# Reshaping a nanobody against a bacterial SCP orthologue domain

The target is a bacterial SCP orthologue domain-containing protein from Actinomycetes.

Target sequence, possibly a single domain of the protein: MARRRISPEDGRAALAAAGPDAPRTTTATAVRYTLEELAERVPGNSVEVRVPPFGVTQCVPGPRHTRGTPPNVVETDAATWLELVTGRSTWAEATAAGKVSASGLRADLTEWLPLFPGS

Starting nanobody, numbered sequentially along its chain: QVQLVESGGGLVQPGGSLRLSCVASGFDDDEYRMDGWGWFRQAPGKEREGLSRISGIPEYGTSYSDSVKGRFTISRDNAKNTVYLQMNSLKPEDTAVYYCARGPYFEGLSDEYDYWGQGTQVTVSS

Modelled complex:
Amino acid sequence: MARRRISPEDGRAALAAAGPDAPRTTTATAVRYTLEELAERVPGNSVEVRVPPFGVTQCVPGPRHTRGTPPNVVETDAATWLELVTGRSTWAEATAAGKVSASGLRADLTEWLPLFPGS
Amino acid sequence: QVQLVESGGGLVQPGGSLRLSCVASGFDDDEYRMDGWGWFRQAPGKEREGLSRISGIPEYGTSYSDSVKGRFTISRDNAKNTVYLQMNSLKPEDTAVYYCARGPYFEGLSDEYDYWGQGTQVTVSS
Repeated sequence: MARRRISPEDGRAALAAAGPDAPRTTTATAVRYTLEELAERVPGNSVEVRVPPFGVTQCVPGPRHTRGTPPNVVETDAATWLELVTGRSTWAEATAAGKVSASGLRADLTEWLPLFPGS
Repeated sequence: QVQLVESGGGLVQPGGSLRLSCVASGFDDDEYRMDGWGWFRQAPGKEREGLSRISGIPEYGTSYSDSVKGRFTISRDNAKNTVYLQMNSLKPEDTAVYYCARGPYFEGLSDEYDYWGQGTQVTVSS
């Protein structure tokens, strides 16, 4: 079940204000809010999504990582993550540019991005 | 209802050691398994100080503030839903209320955490 800590008002304001020059707290809030949103829309334990240094979540239905198998992991920086969730970049573009580290058979978020198109 | 409870505080002489424990209860294992932990302290008249952090992601490891690096060690036991702070070579300056905290963050010692314990007193005095 998705955990909600950031109000939609605060999250959407941070997302709207995010960018290369945004304060760190604005970027952190935007990343954390969008990770919460992903986990709520696509609940599950099969894919880890890591956006260091700000946050981590799990999502996508299916079997979770078991001992002796690699986890399904998506890792990317905050700028790339925010481009993906807003639709300024696609999964295909970001992976082709080497901006996303995706490991494991299920580590592909194409189906569920963007979360906030036109932002 | 989720709760963090610290224990292991008390009075100790300079140069001594203490081990603090923080037990989490009410946390759903699947929902919170990626949470990291932090230890903080607050002495009278001072701001709360971050001491150590252990990530919920094993690859990201641990971090320590300069004031405790080399003397304090954070560790966790996932089976017991518990985090520890081993404190060695204690000094009077280590006297404070010690708090554990929990949340899904990678940052070092200055980030906000979702959940906090109520604290345990550590007093270092001869």

All structures here are predicted, and each verdict on binding is computed from them rather than measured.

## 1. R33->A, I57->L, G108->D

With R33->A, I57->L and G108->D, the nanobody ranks lower than the start, which remains the running best. In CDR1, alanine gives up R33's salt bridge to target E48 and hydrogen bond to Q58. In CDR2, L57 still rests against target R50 and V56, while D108 in CDR3 gains a salt bridge to target R24. Binder D30 and E107 lose backbone hydrogen bonds, so the combined losses may outweigh the new charge pair.

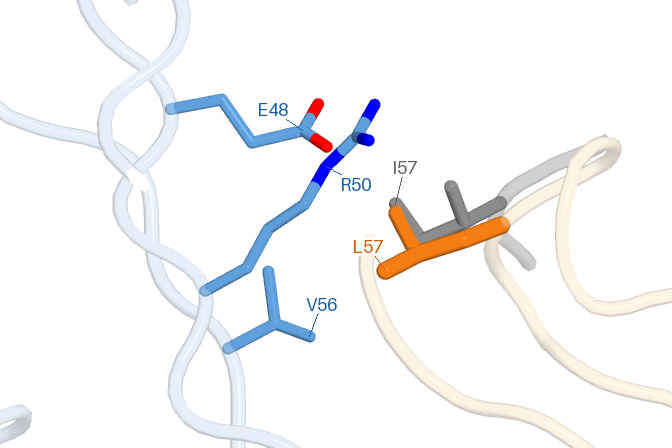
I57->L near target E48, R50 and V56, with the old side chain gray, the new one orange and target residues blue. Here and below, any dashes link polar atoms that lie close in one sampled model; a bond that most other predictions lack is treated as absent in the text.

## 2. R33->L, F106->L, E112->D

R33->L, F106->L and E112->D make a better predicted binder, and all three carry forward. The pose shifts. In CDR3, E112 only grazed target R5, whereas the shorter D112 forms a salt bridge to target R24 and a backbone hydrogen bond to R32. L106 loses target V51 but keeps P52, P53, G55 and V56. L33 gives up the arginine's contacts, as alanine did, so these appear dispensable here.

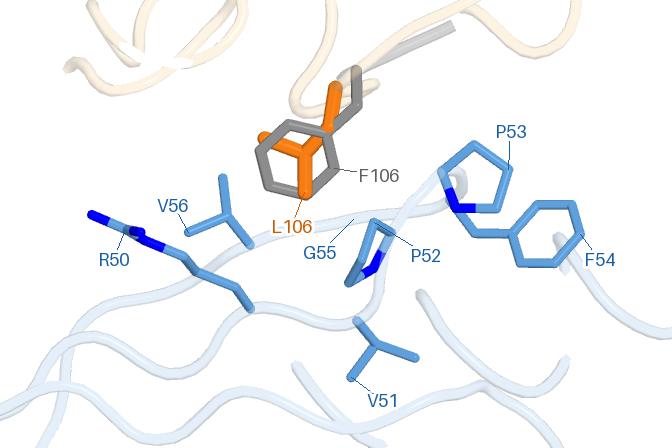
F106->L beside the target stretch from R50 to V56.

## 3. D28->S, I57->T, E107->H

Combining D28->S, I57->T and E107->H ranks far lower than the running best. Beforehand, D28 only brushes target R3, I57 lies against target V56, and E107 against target P53. The variant cannot be placed reliably, so its contacts are unknown. Polar threonine may suit a valine neighbour poorly, and histidine removes a negative charge near an arginine-rich surface.

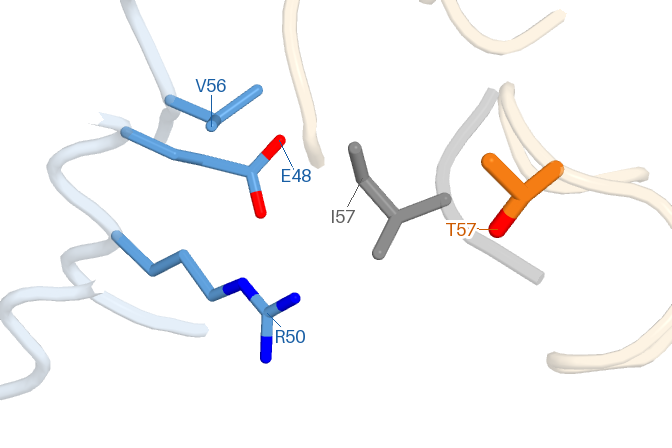
I57->T laid onto the earlier pose, with target E48, R50 and V56.

## 4. D35->E, I57->L, Y60->G

A much poorer predicted binder results from D35->E, I57->L and Y60->G. In the running best, D35 pairs with target R5, and CDR2's Y60 lies against target R50 and P52 while hydrogen bonding to E75. Glycine offers neither ring nor hydroxyl, making it a plausible cause, but the variant has no dependable pose to check this against.

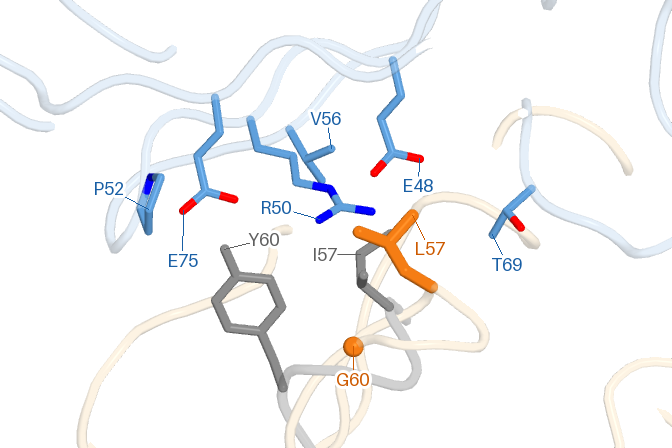
I57->L and Y60->G among target R50, P52, V56 and E75.

## 5. Y32->H, M34->Y, I57->F

This step tries Y32->H, M34->Y and I57->F, and ranks far lower. Binder Y32 has no lasting contact to lose, but M34 nestles among target E48, V56, T57 and Q58, and I57 meets the same valine. Bulky rings at both positions may crowd this patch, although the variant's placement is too uncertain to show it.

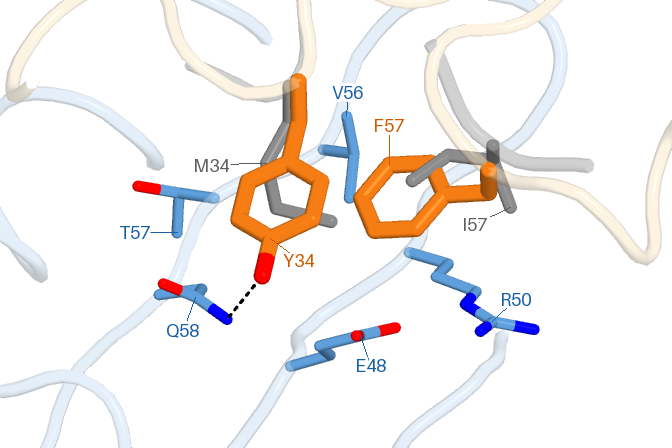
M34->Y and I57->F with target E48, V56, T57 and Q58.

## 6. Y32->H, P104->G, L106->W

Y32->H returns with P104->G and L106->W, giving a far poorer predicted binder. In the running best, P104 leans on target R32, and L106 fits against the target's P52 to V56 stretch, its backbone hydrogen bonded to that of P53. No trustworthy pose emerges for the variant. Glycine may loosen CDR3, and tryptophan may be too large for the leucine's site.

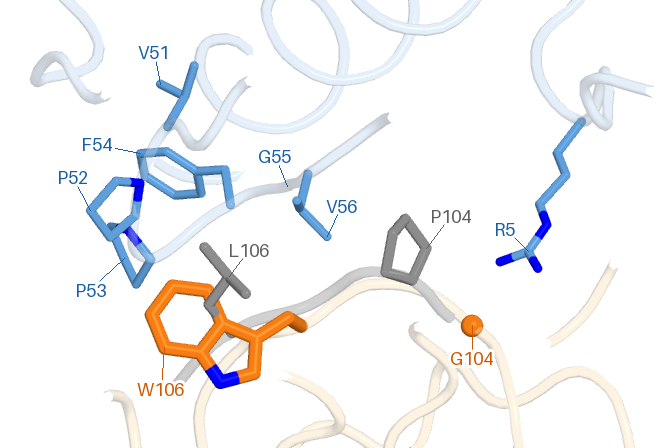
L106->W and P104->G with target R5 and residues V51 to V56.

## 7. E59->P, L106->Y, E107->L

The design carrying E59->P, L106->Y and E107->L ranks much lower. Proline removes the CDR2 carboxylate that pairs with target R50, while the other mutations alter neighbours of target P53. Shedding acidic side chains could weaken the predicted attraction to this basic surface, but the new contacts are unresolved.

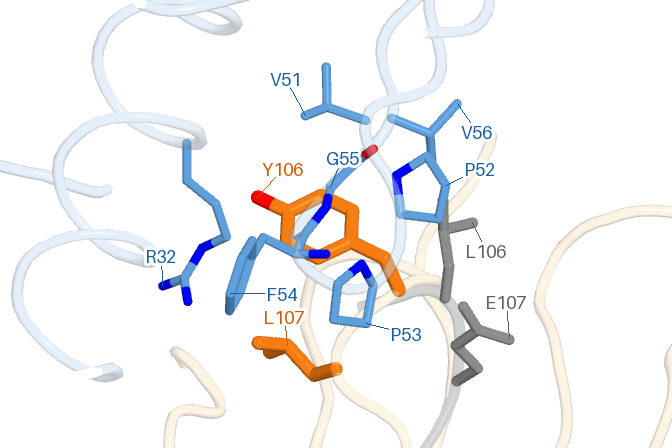
L106->Y and E107->L overlaid on the earlier pose, near target R32 and V51 to V56.

## 8. D29->Y, I57->L, Y105->E

After D29->Y, I57->L and Y105->E, the nanobody is a far poorer predicted binder. Position 29 has no stable contact either way, and L57 lets go of target V56. In CDR3, E105 stays against target P53 but loses the tyrosine's hydrogen bond to R24, and forms no salt bridge despite its charge. Binder L106 also loses target V56, and D112 and D114 lose bonds to target R32, suggesting a wider disturbance.

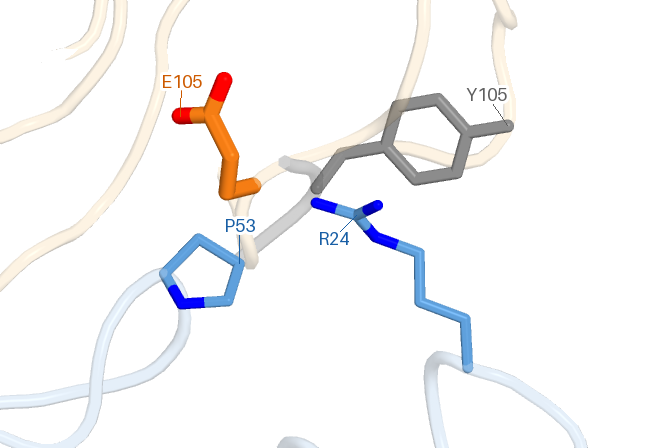
Y105->E near target R24 and P53, with the old binder laid onto the new pose.

## 9. I57->N, E59->Q, D112->T

I57->N, E59->Q and D112->T together rank far lower. Neutral side chains cannot reproduce the salt bridges from E59 to target R50 and from D112 to target R24, and asparagine is a polar substitute for the isoleucine against target V56. Any of these could matter, as the model settles on no clear arrangement.

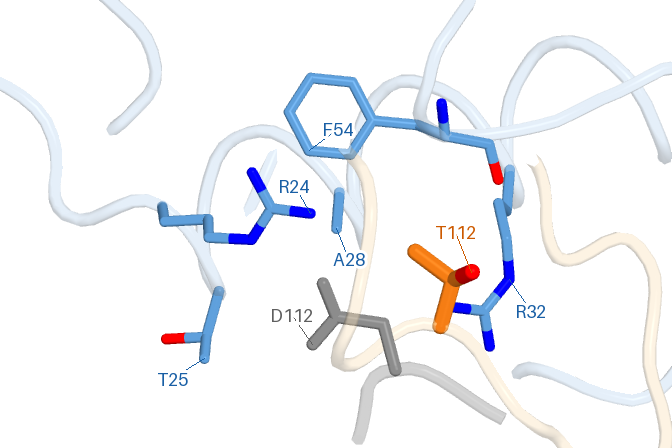
D112->T superimposed on the earlier pose, with target R24, A28 and R32.

## 10. L106->A, E107->G, S110->G

Trimming CDR3 with L106->A, E107->G and S110->G yields a poorer predicted binder. A106 and G107 merely skim target P53, without the leucine's broad contact or backbone hydrogen bond. Binder positions 110 and 105 both lose hydrogen bonds to target R24. New contacts from I57 to target R50 and from Y105 to target G55 apparently do not compensate.

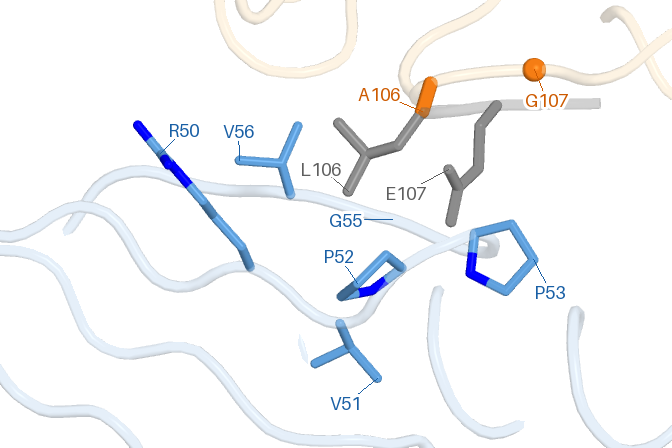
L106->A and E107->G beside target P52, P53, G55 and V56.

## 11. E31->T, G103->D, Y105->F

With E31->T, G103->D and Y105->F, the design ranks far lower. Binder positions 31 and 103 remain marginal. Lacking the hydroxyl, F105 trades target R24 and P53 for A28, R32 and F54, and binder D112 loses its salt bridge to target R24. Disengagement from that arginine may cost more than the ring's new contacts return.

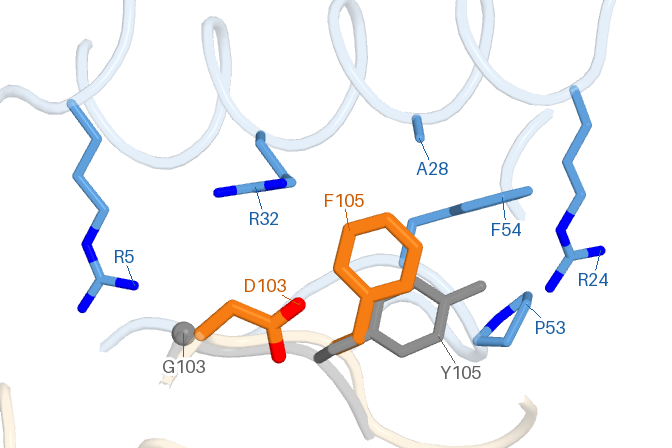
Y105->F and G103->D with target R5, R24, A28, R32 and F54.

## 12. F27->Q, E31->M, D114->Y

F27->Q, E31->M and D114->Y produce a poorer predicted binder. In CDR1, Q27 now reaches target R3, and M31 meets target R3 and R5. In CDR3, Y114 exchanges the aspartate's salt bridges to target R5 and R32 for packing against R5, I6 and R32. Binder Y60 loses target P52, while D112 gains a salt bridge to target R32. These mixed changes do not clearly explain the result.

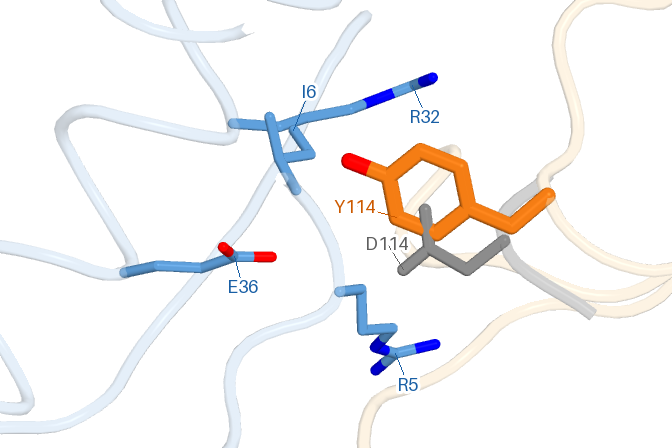
D114->Y among target R5, I6, R32 and E36.

## 13. M34->L, P104->G, Y113->F

The variant with M34->L, P104->G and Y113->F ranks lower. L34 keeps target V56, T57 and Q58 but no longer reaches E48, and G104 drops the proline's contact with target R32. Position 113 has no persistent partner before or after, and binder Y105 loses its hydrogen bond to target R24. Methionine's reach, proline's rigidity or both may be useful here.

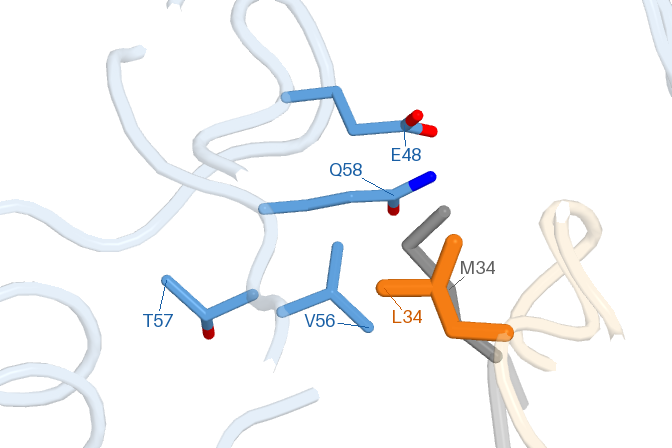
M34->L against target E48, V56, T57 and Q58.

## 14. Y32->D, E107->L, Y113->F

Introducing Y32->D, E107->L and Y113->F gives a much poorer predicted binder. D32 gains a salt bridge to target R3, and F113 stays uninvolved. However, L107 hardly meets target P53, Y105 loses target R24 and P53, and D112 switches its salt bridge from target R24 to R32. A new CDR1 charge pair seems unable to offset this loosening of CDR3.

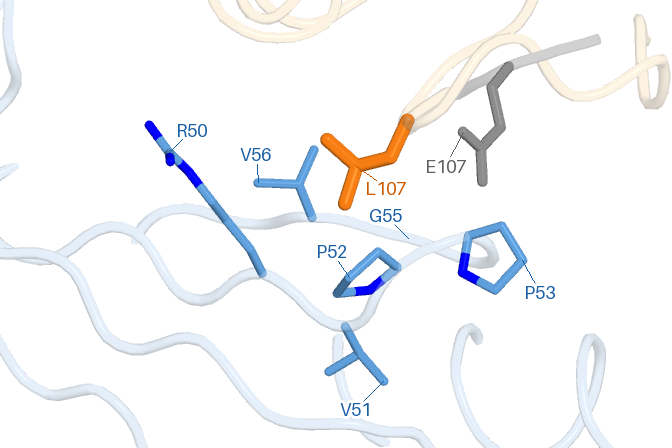
E107->L near target P52, P53 and G55, with the old binder superimposed on the new pose.

## 15. Y32->T, Y105->R, D114->Y

Y32->T, Y105->R and D114->Y rank higher, and this design becomes the running best. T32 just brushes target R5. R105 keeps target P53 but sits near the like charges of target R24 and R32, normally a penalty. Nearby acids may offset it: binder D111 gains a salt bridge to target R24, and D112 adds one to R32. Y114 lies against target R5, I6 and R32, as in the lower-ranking step 12, so its value may depend on the accompanying mutations. None can take sole credit.

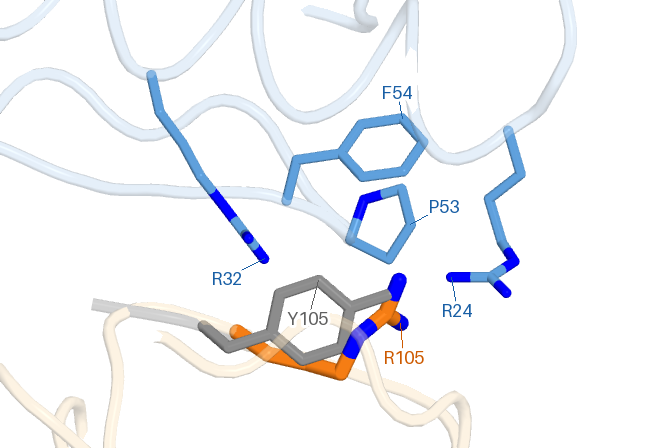
Y105->R beside target R24, R32, P53 and F54.

## 16. Y60->N, P104->N, R105->A

Against the new running best, Y60->N, P104->N and R105->A rank far lower. They remove the tyrosine that meets target R50, P52 and E75, the proline against target R32 and G55, and the arginine against target P53. Stripping contact surface from CDR2 and CDR3 at once is a plausible cause, though the variant cannot be positioned with confidence.

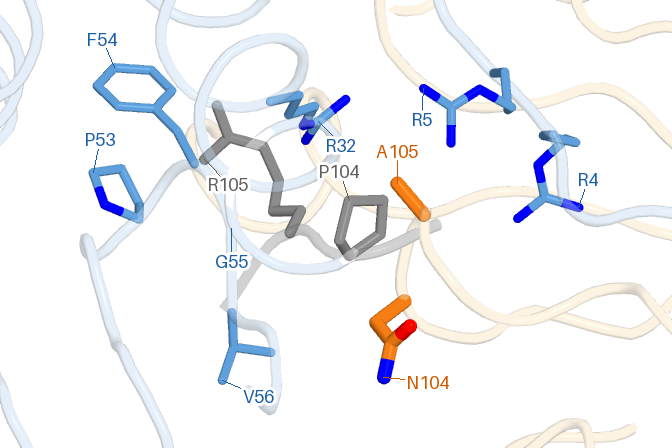
P104->N and R105->A with target R5, R32, P53 and G55.

## What this target wants from a binder

The best design overall comes from step 15 and carries Y32->T, R33->L, Y105->R, F106->L, E112->D and D114->Y. It ranks far higher than the start, and its interface is predicted with moderate confidence.

Final nanobody: QVQLVESGGGLVQPGGSLRLSCVASGFDDDETLMDGWGWFRQAPGKEREGLSRISGIPEYGTSYSDSVKGRFTISRDNAKNTVYLQMNSLKPEDTAVYYCARGPRLEGLSDDYYYWGQGTQVTVSS

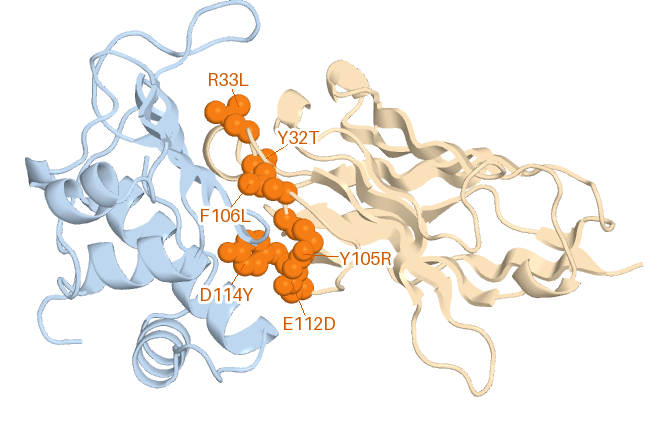
The final complex, with the target pale blue, the binder pale orange and side chains that differ from the start as orange spheres.

The predictions favor acidic side chains placed to meet the target's arginines: binder D35 at R5, E59 at R50, D111 at R24, and D112 at both R24 and R32. Placement appears to matter more than net charge, since several designs with a new acid rank lower, and arginine is accommodated at binder position 105.

They also favor medium-sized nonpolar side chains around the target's P52 to Q58 stretch: binder M34, I57 and L106, the last with a backbone hydrogen bond to target P53. Binder Y60 supplies a ring for target R50 and P52 and a hydrogen bond for E75. Binder P104 offers a rigid contact with target R32 and G55, and Y114 a broad face for target R5, I6 and R32.

The predictions disfavor designs that put aromatic rings at binder positions 34 and 57, tryptophan or tyrosine at 106, or glycine in place of contacting residues, as well as those that draw CDR3 away from target R24 and P53. Because every step combines mutations, these preferences are inferences from combinations rather than proven effects of single residues.